# Designing a minibinder for a Mor domain protein

The target is a Mor transcription activator domain-containing protein from Arcobacteraceae, and the sequence here may be just one domain of it.

Target sequence: MCIRINTYELLVHELGEEIAFKVCETFAGIDLKIPKKAHKTYRIKEIVKRHLKLLQEEDRKTKFVKFFSAEMQLSKRVIYKIIQEVEDELRK

The binding site is mostly helical, with nonpolar patches among charged side chains. The binder has 65 residues and meets it with two helices.

Starting binder sequence: SNNKSKEELIQETVDETMIEIQSVAFALYVAGGKMSKREKEEYRKRLERALEIHRRRVEEIEKAQ

The two are predicted to dock like this:
Amino acid sequence: MCIRINTYELLVHELGEEIAFKVCETFAGIDLKIPKKAHKTYRIKEIVKRHLKLLQEEDRKTKFVKFFSAEMQLSKRVIYKIIQEVEDELRK
Amino acid sequence: SNNKSKEELIQETVDETMIEIQSVAFALYVAGGKMSKREKEEYRKRLERALEIHRRRVEEIEKAQ
């Protein structure tokens, strides 16, 4: 699996088809299994850390949860829980 | 210290590259319609760099194994 169709369409619309194809090609030709839940959780945690300031705003958090729930095929509740875990870890 | 399999190393590389790509995708999702051409070009260049780093790391892993 390379990238989700929503991510591909977004890259085409905003950045152009050439870079979107390169992203898809980089992963689509590799014999890699779909990431397990542990890898999805790790990715989301790292992305949350990069966006922590933005995620303080509820509108941004809602968009984040909606986008990554679809992107990672995880429930919105799971994504909210991961965000809370990162926030708790960093406040210590 | 190098007990990781080739597959584990490639998976870590994929994770790092996908983190970068998905971070860019989220930024575009939130504000893509409001970005200038210059801002979009910077994101495009950022993705190009991430893909090049990915290719080089995979090549290094393949050679070491």

All structures are predictions, and every binding outcome is computed from them rather than measured. Each candidate is one mutation of the current lead, the best design so far, and is compared with it.

## Gln22Lys

Problem: Gln22, in the binder's first helix, touches target Phe68 and hydrogen-bonds to Glu71. Could Gln22Lys boost binding?

Solution: No, predicted binding stays level, and the lead stands. Lysine keeps Phe68, reaches Met72 and forms a salt bridge with Glu71. The cost of shedding water from the charges may cancel the gain.

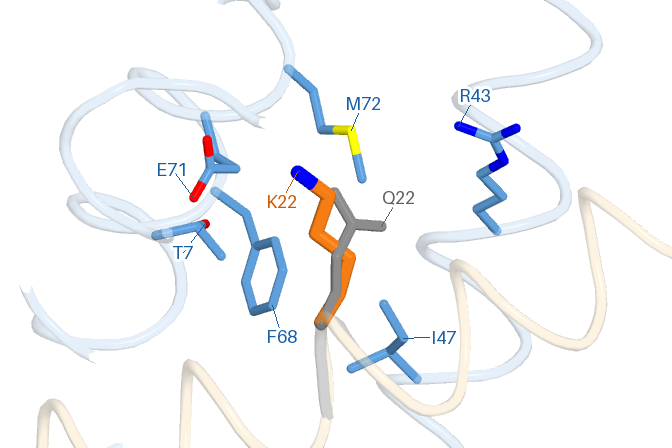
Gln22Lys near target Phe68, Glu71 and Met72, with the old side chain gray, the new one orange and target residues blue. Each close-up shows one of several predicted models, with close polar atoms joined by dashes; the text follows the consensus of the predictions, so the two can differ.

## Ala31Asp

Problem: Ala31, late in the binder's first helix, has no steady target contact. Does Ala31Asp weaken binding?

Solution: No, it strengthens predicted binding, and this candidate becomes the lead. Aspartate forms a salt bridge with target Arg60, which probably outweighs any repulsion from binder Lys34, now also near that arginine.

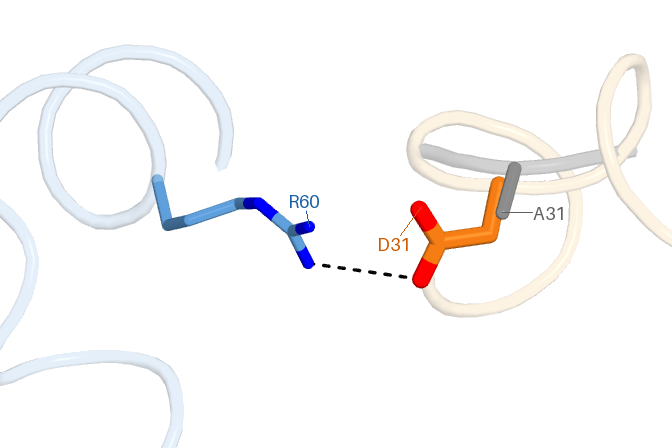
Ala31Asp with target Arg60.

## Arg44Lys

Problem: Arg44, in the binder's second helix, rests against target Ile19. What is the expected effect of Arg44Lys?

Solution: It is expected to have no real effect and is not kept. Lysine retains Ile19 and pairs with target Glu18, while binder Glu48 loses touch with Ile19. These changes may offset each other.

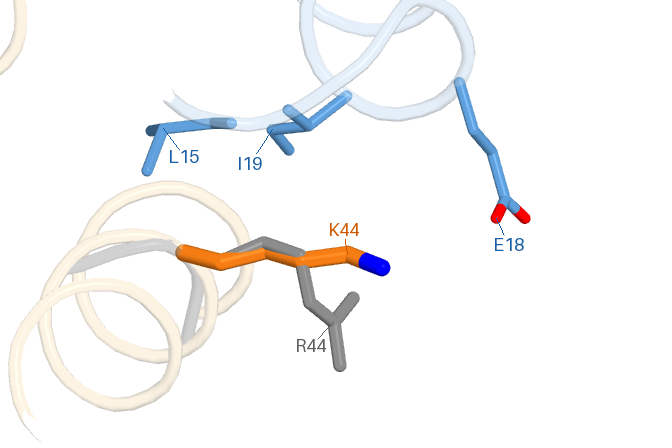
Arg44Lys with target Leu15, Glu18 and Ile19.

## Arg44Leu

Problem: Arg44Leu removes the charge from that same binder residue beside target Ile19. Is it worth making?

Solution: Not for binding, as no change is expected, so arginine stays. Leucine also touches Ile19. Elsewhere, binder Val30 gains target Lys63 and binder Glu48 loses Ile19. Positive charge seems dispensable here.

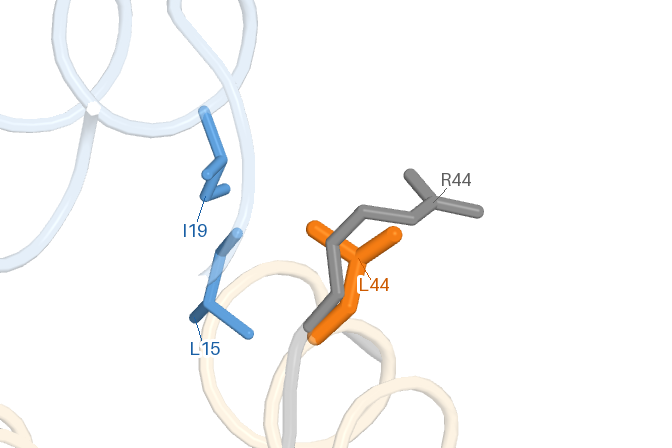
Arg44Leu with target Leu15 and Ile19.

## Met18Leu

Problem: Met18, in the middle of the binder's first helix, nestles against target Ile3, Phe27 and Arg43. Could Met18Leu raise affinity?

Solution: No, predicted affinity holds steady, and methionine remains. Leucine keeps those neighbors and adds target Cys2. Either medium-sized nonpolar side chain appears to fill the space adequately.

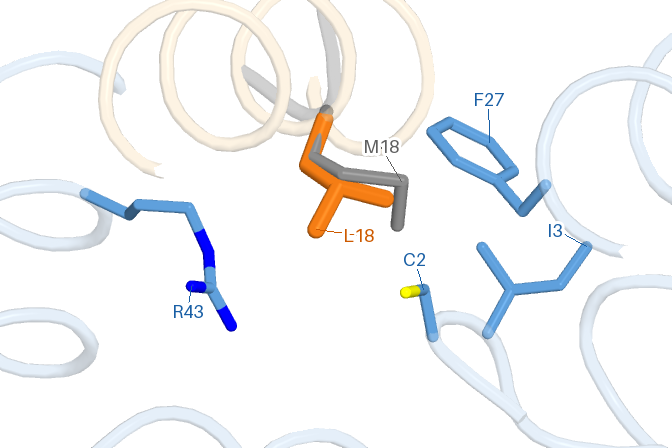
Met18Leu with target Cys2, Ile3, Phe27 and Arg43.

## Gln22Asn

Problem: Binder Gln22 lies against target Phe68 and Glu71, hydrogen-bonding to the latter. Does shortening it with Gln22Asn weaken binding?

Solution: No, binding is predicted to strengthen, and this becomes the lead, carrying Asp31 forward. Asparagine touches only Phe68, so the contacts do not explain the gain. Perhaps a shorter side chain fits more easily than glutamine or lysine.

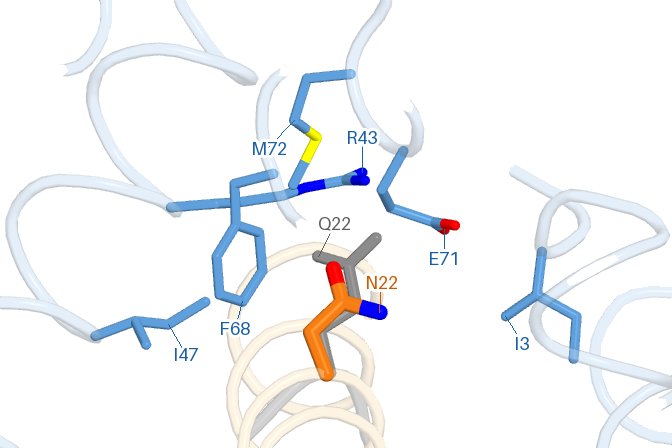
Gln22Asn with target Phe68, Glu71 and Met72.

## Arg44Lys alongside Asn22

Problem: In the current lead, binder Arg44 touches target Leu15 and Ile19 and hydrogen-bonds to the Leu15 backbone. What should we expect from Arg44Lys now?

Solution: Again, no effect on binding is expected, and the lead is unchanged. Lysine keeps only Ile19, and binder Tyr43 loses Leu15. The backbone hydrogen bond apparently contributes little.

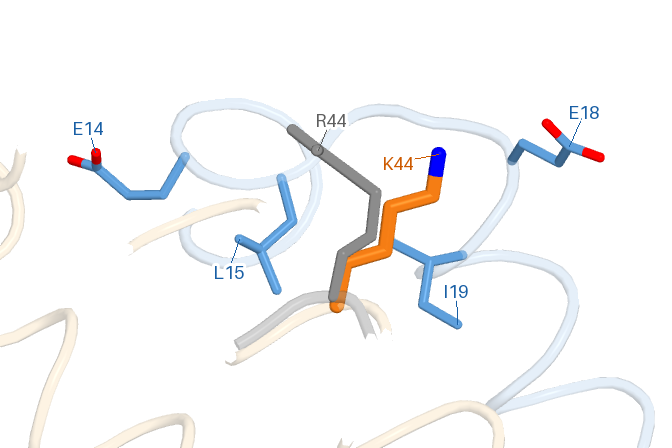
Arg44Lys with target Glu14, Leu15, Glu18 and Ile19.

## Tyr43Lys

Problem: Tyr43, in the binder's second helix, leans on target Leu15. Is Tyr43Lys worthwhile?

Solution: Not for binding, which is predicted to stay about the same, so tyrosine remains. Lysine still touches Leu15, probably using its hydrocarbon stretch in place of the ring.

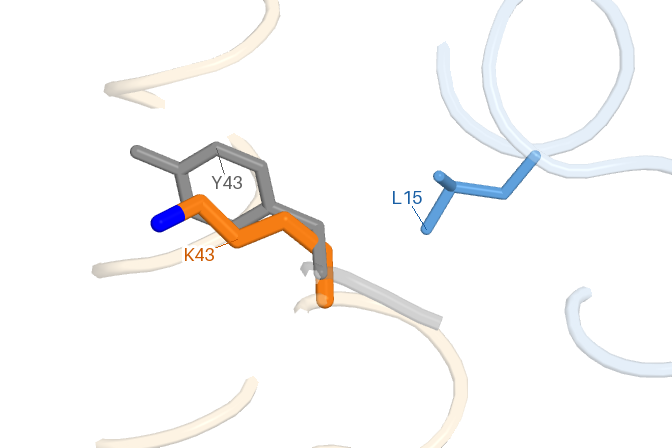
Tyr43Lys with target Leu15.

## Ala27Glu

Problem: Ala27, in the binder's first helix, makes no consistent contact with the target. Could Ala27Glu boost binding?

Solution: Yes, a boost is predicted, and Glu27 joins Asn22 and Asp31 in the current lead. Glutamate lies against target His51 and hydrogen-bonds to it. Reaching this polar partner likely more than repays binder Leu28's lost contact with target Leu10.

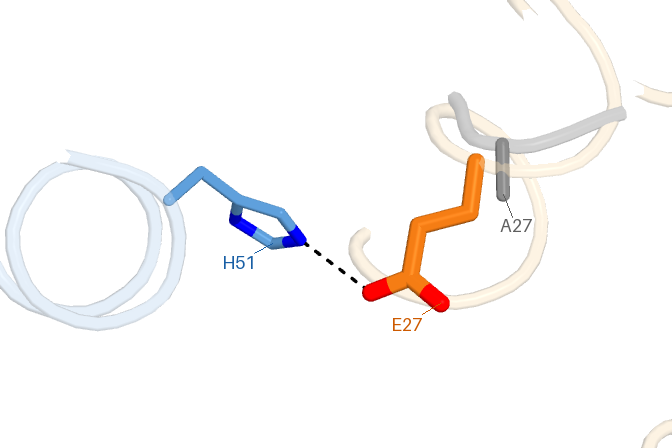
Ala27Glu with target His51.

## Asp15Tyr

Problem: Asp15, in the binder's first helix, hydrogen-bonds to target His39, touches Tyr42 and forms a salt bridge with Arg43. Does Asp15Tyr weaken binding?

Solution: Yes, predicted binding falls sharply, and the candidate is dropped. Tyrosine merely rests on His39, which binder Gln11 no longer touches, although binder Asn22 gains target Ile47. A bulky neutral ring probably cannot replace the acid's polar bonds.

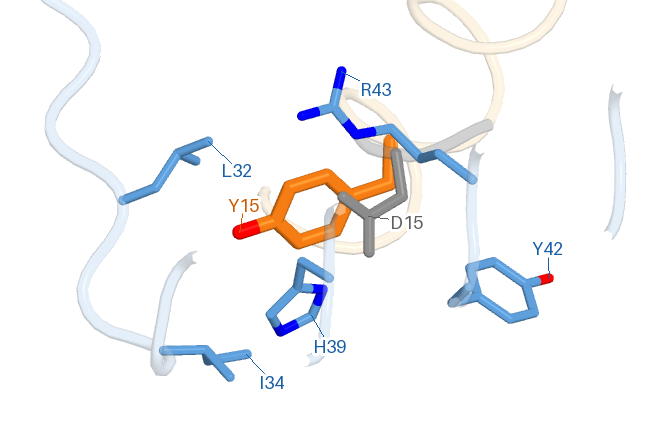
Asp15Tyr with target His39, Tyr42 and Arg43.

## Asp15Asn

Problem: Asp15Asn keeps the size but removes the charge of the binder residue bonded to target His39 and Arg43. What effect is expected?

Solution: It is expected to diminish binding, so aspartate stays. Asn15 and binder Asn22 both hydrogen-bond to Arg43, but position 15 loses the salt bridge, His39 and Tyr42. Binder Lys40 also loses its packing against target Glu14. Together with tyrosine's larger drop, this suggests that both charge and compactness matter.

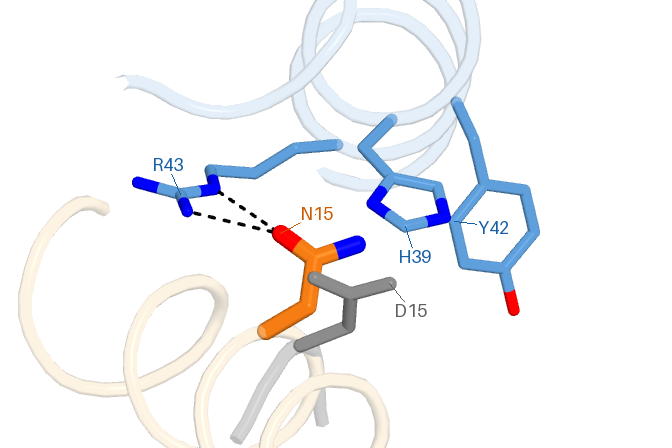
Asp15Asn with target His39, Tyr42 and Arg43.

## Gly32Ser

Problem: Gly32, near the end of the binder's first helix, only grazes target Glu14. Is Gly32Ser worth adopting?

Solution: Not for binding, with no change expected, so glycine stays. Serine hydrogen-bonds to Glu14, but packing is lost between binder Lys40 and Glu14 and between binder Val30 and target Arg60. The trade seems even.

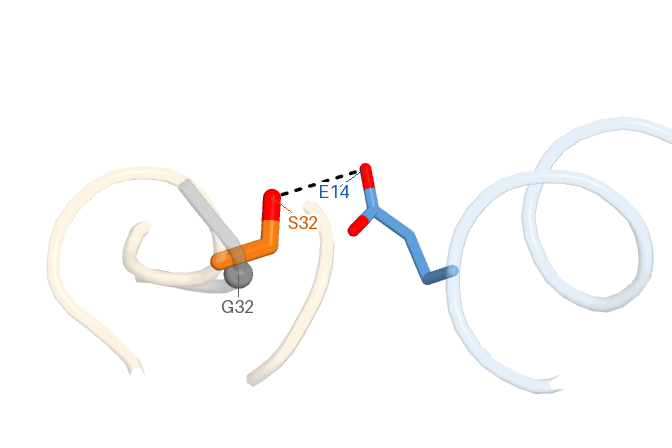
Gly32Ser with target Glu14.

## Glu16Phe

Problem: Glu16, in the binder's first helix, hydrogen-bonds to target Tyr42. Could Glu16Phe improve binding?

Solution: No, predicted binding stays level, and the lead holds. Phenylalanine hardly reaches Tyr42, so the rings gain little from each other. The lost hydrogen bond was probably worth little too.

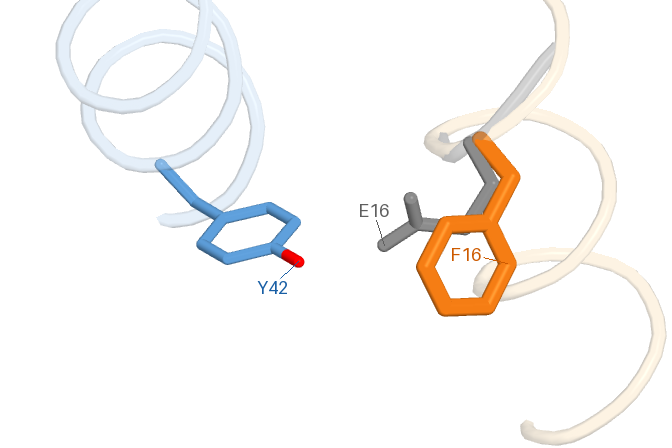
Glu16Phe with target Tyr42.

## Val30Ser

Problem: Val30, late in the binder's first helix, sits against target Arg60 and Lys63. Does Val30Ser weaken binding?

Solution: No, predicted binding looks unaffected, and valine is retained. Ser30 trades that packing for a backbone-mediated hydrogen bond with Lys63, which binder Phe26 now also touches. These contacts may compensate for the smaller side chain.

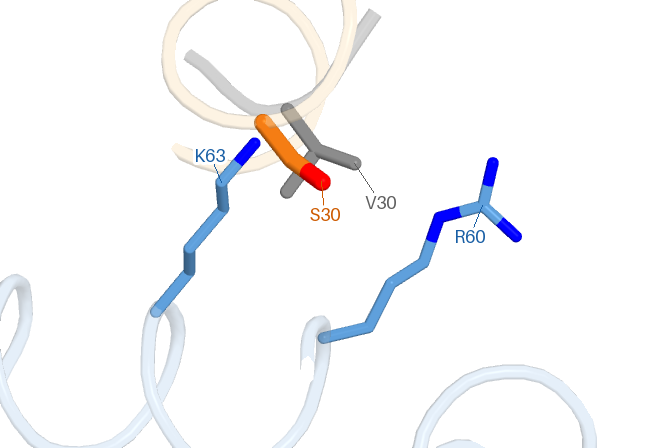
Val30Ser with target Arg60 and Lys63.

## Thr17Tyr

Problem: Thr17, in the binder's first helix, contacts target Phe27. In short, what should Thr17Tyr do to binding?

Solution: It is expected to make no real difference and is set aside. Tyrosine keeps Phe27 and hydrogen-bonds to target Thr26 and the Val23 backbone. However, binder Leu51 loses Val23 and binder His54 loses Phe27, so the ring may simply displace its neighbors.

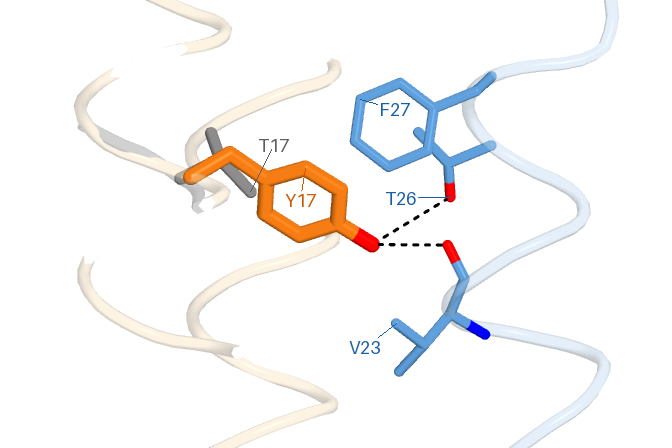
Thr17Tyr with target Val23, Thr26 and Phe27.

## Tyr43Trp

Problem: Tyr43Trp enlarges the binder's second-helix ring that rests on target Leu15. Is it worth making?

Solution: Probably not, since binding is predicted to fall, and tyrosine stays. Tryptophan still touches Leu15, and binder Leu28 regains target Leu10, so the contacts leave the drop unexplained. Because slender lysine is tolerated, bulk may be the difficulty.

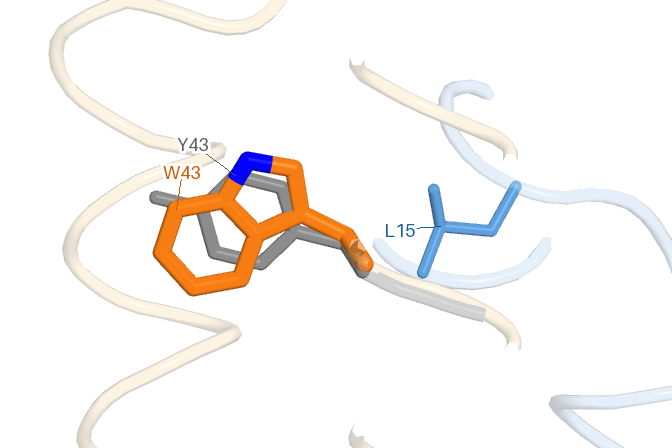
Tyr43Trp with target Leu15.

## Ile19Phe

Problem: Ile19, in the binder's first helix, fits against target Tyr42, Arg43, Glu46, Ile47 and Arg50. Could Ile19Phe boost binding?

Solution: No, a large reduction is predicted, and isoleucine stays. Phenylalanine loses Tyr42 and Arg43. Binder Asp15 also loses its packing against both, and binder Gln11 loses target His39. The ring likely fits poorly and unsettles the neighboring polar cluster.

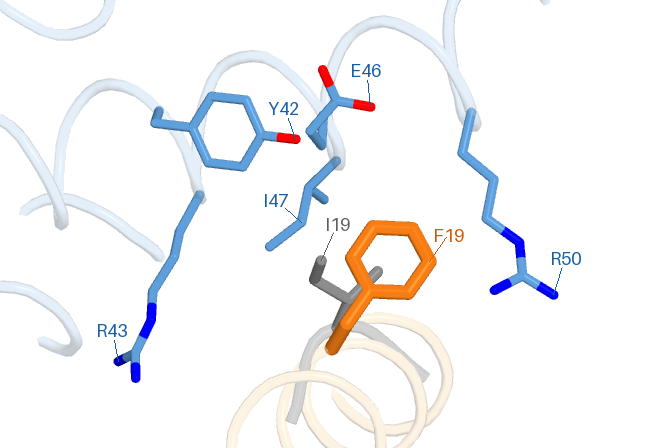
Ile19Phe with target Tyr42, Arg43, Glu46, Ile47 and Arg50.

## The best design

The best design combines Gln22Asn, Ala27Glu and Ala31Asp. It is predicted to bind far better than the starting design, and its interface is modelled with confidence.

Final binder sequence: SNNKSKEELIQETVDETMIEINSVAFELYVDGGKMSKREKEEYRKRLERALEIHRRRVEEIEKAQ

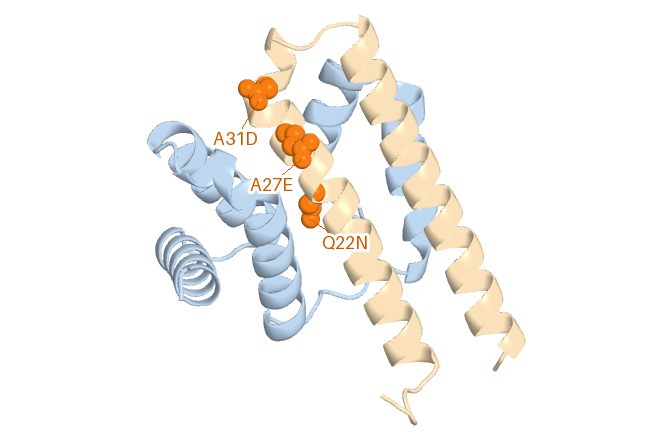
The final complex, with the target pale blue, the binder pale orange and side chains that differ from the start shown as orange spheres.

## What this target wants from a binder

The predictions favor a small acid at binder position 15, facing target His39 and Arg43, and isoleucine at 19, against the target helix running from Tyr42 to Arg50. They also favor acids at 27 and 31, reaching target His51 and Arg60, and asparagine at 22 beside target Phe68.

Nonpolar packing supports these positions in the models. Binder position 18 takes methionine or leucine against target Phe27. Binder Ile21 meets target Val23 and Phe27, while binder Phe26 meets target Phe64, Phe67 and Phe68, though neither binder residue is tested by mutation.

Binder positions 16, 17, 30, 32 and 44 tolerate the substitutions tried, and an extra hydrogen bond or salt bridge does not always improve predicted binding. The predictions argue against removing the charge at binder position 15, placing aromatic rings at 15 or 19, and enlarging binder Tyr43 to tryptophan.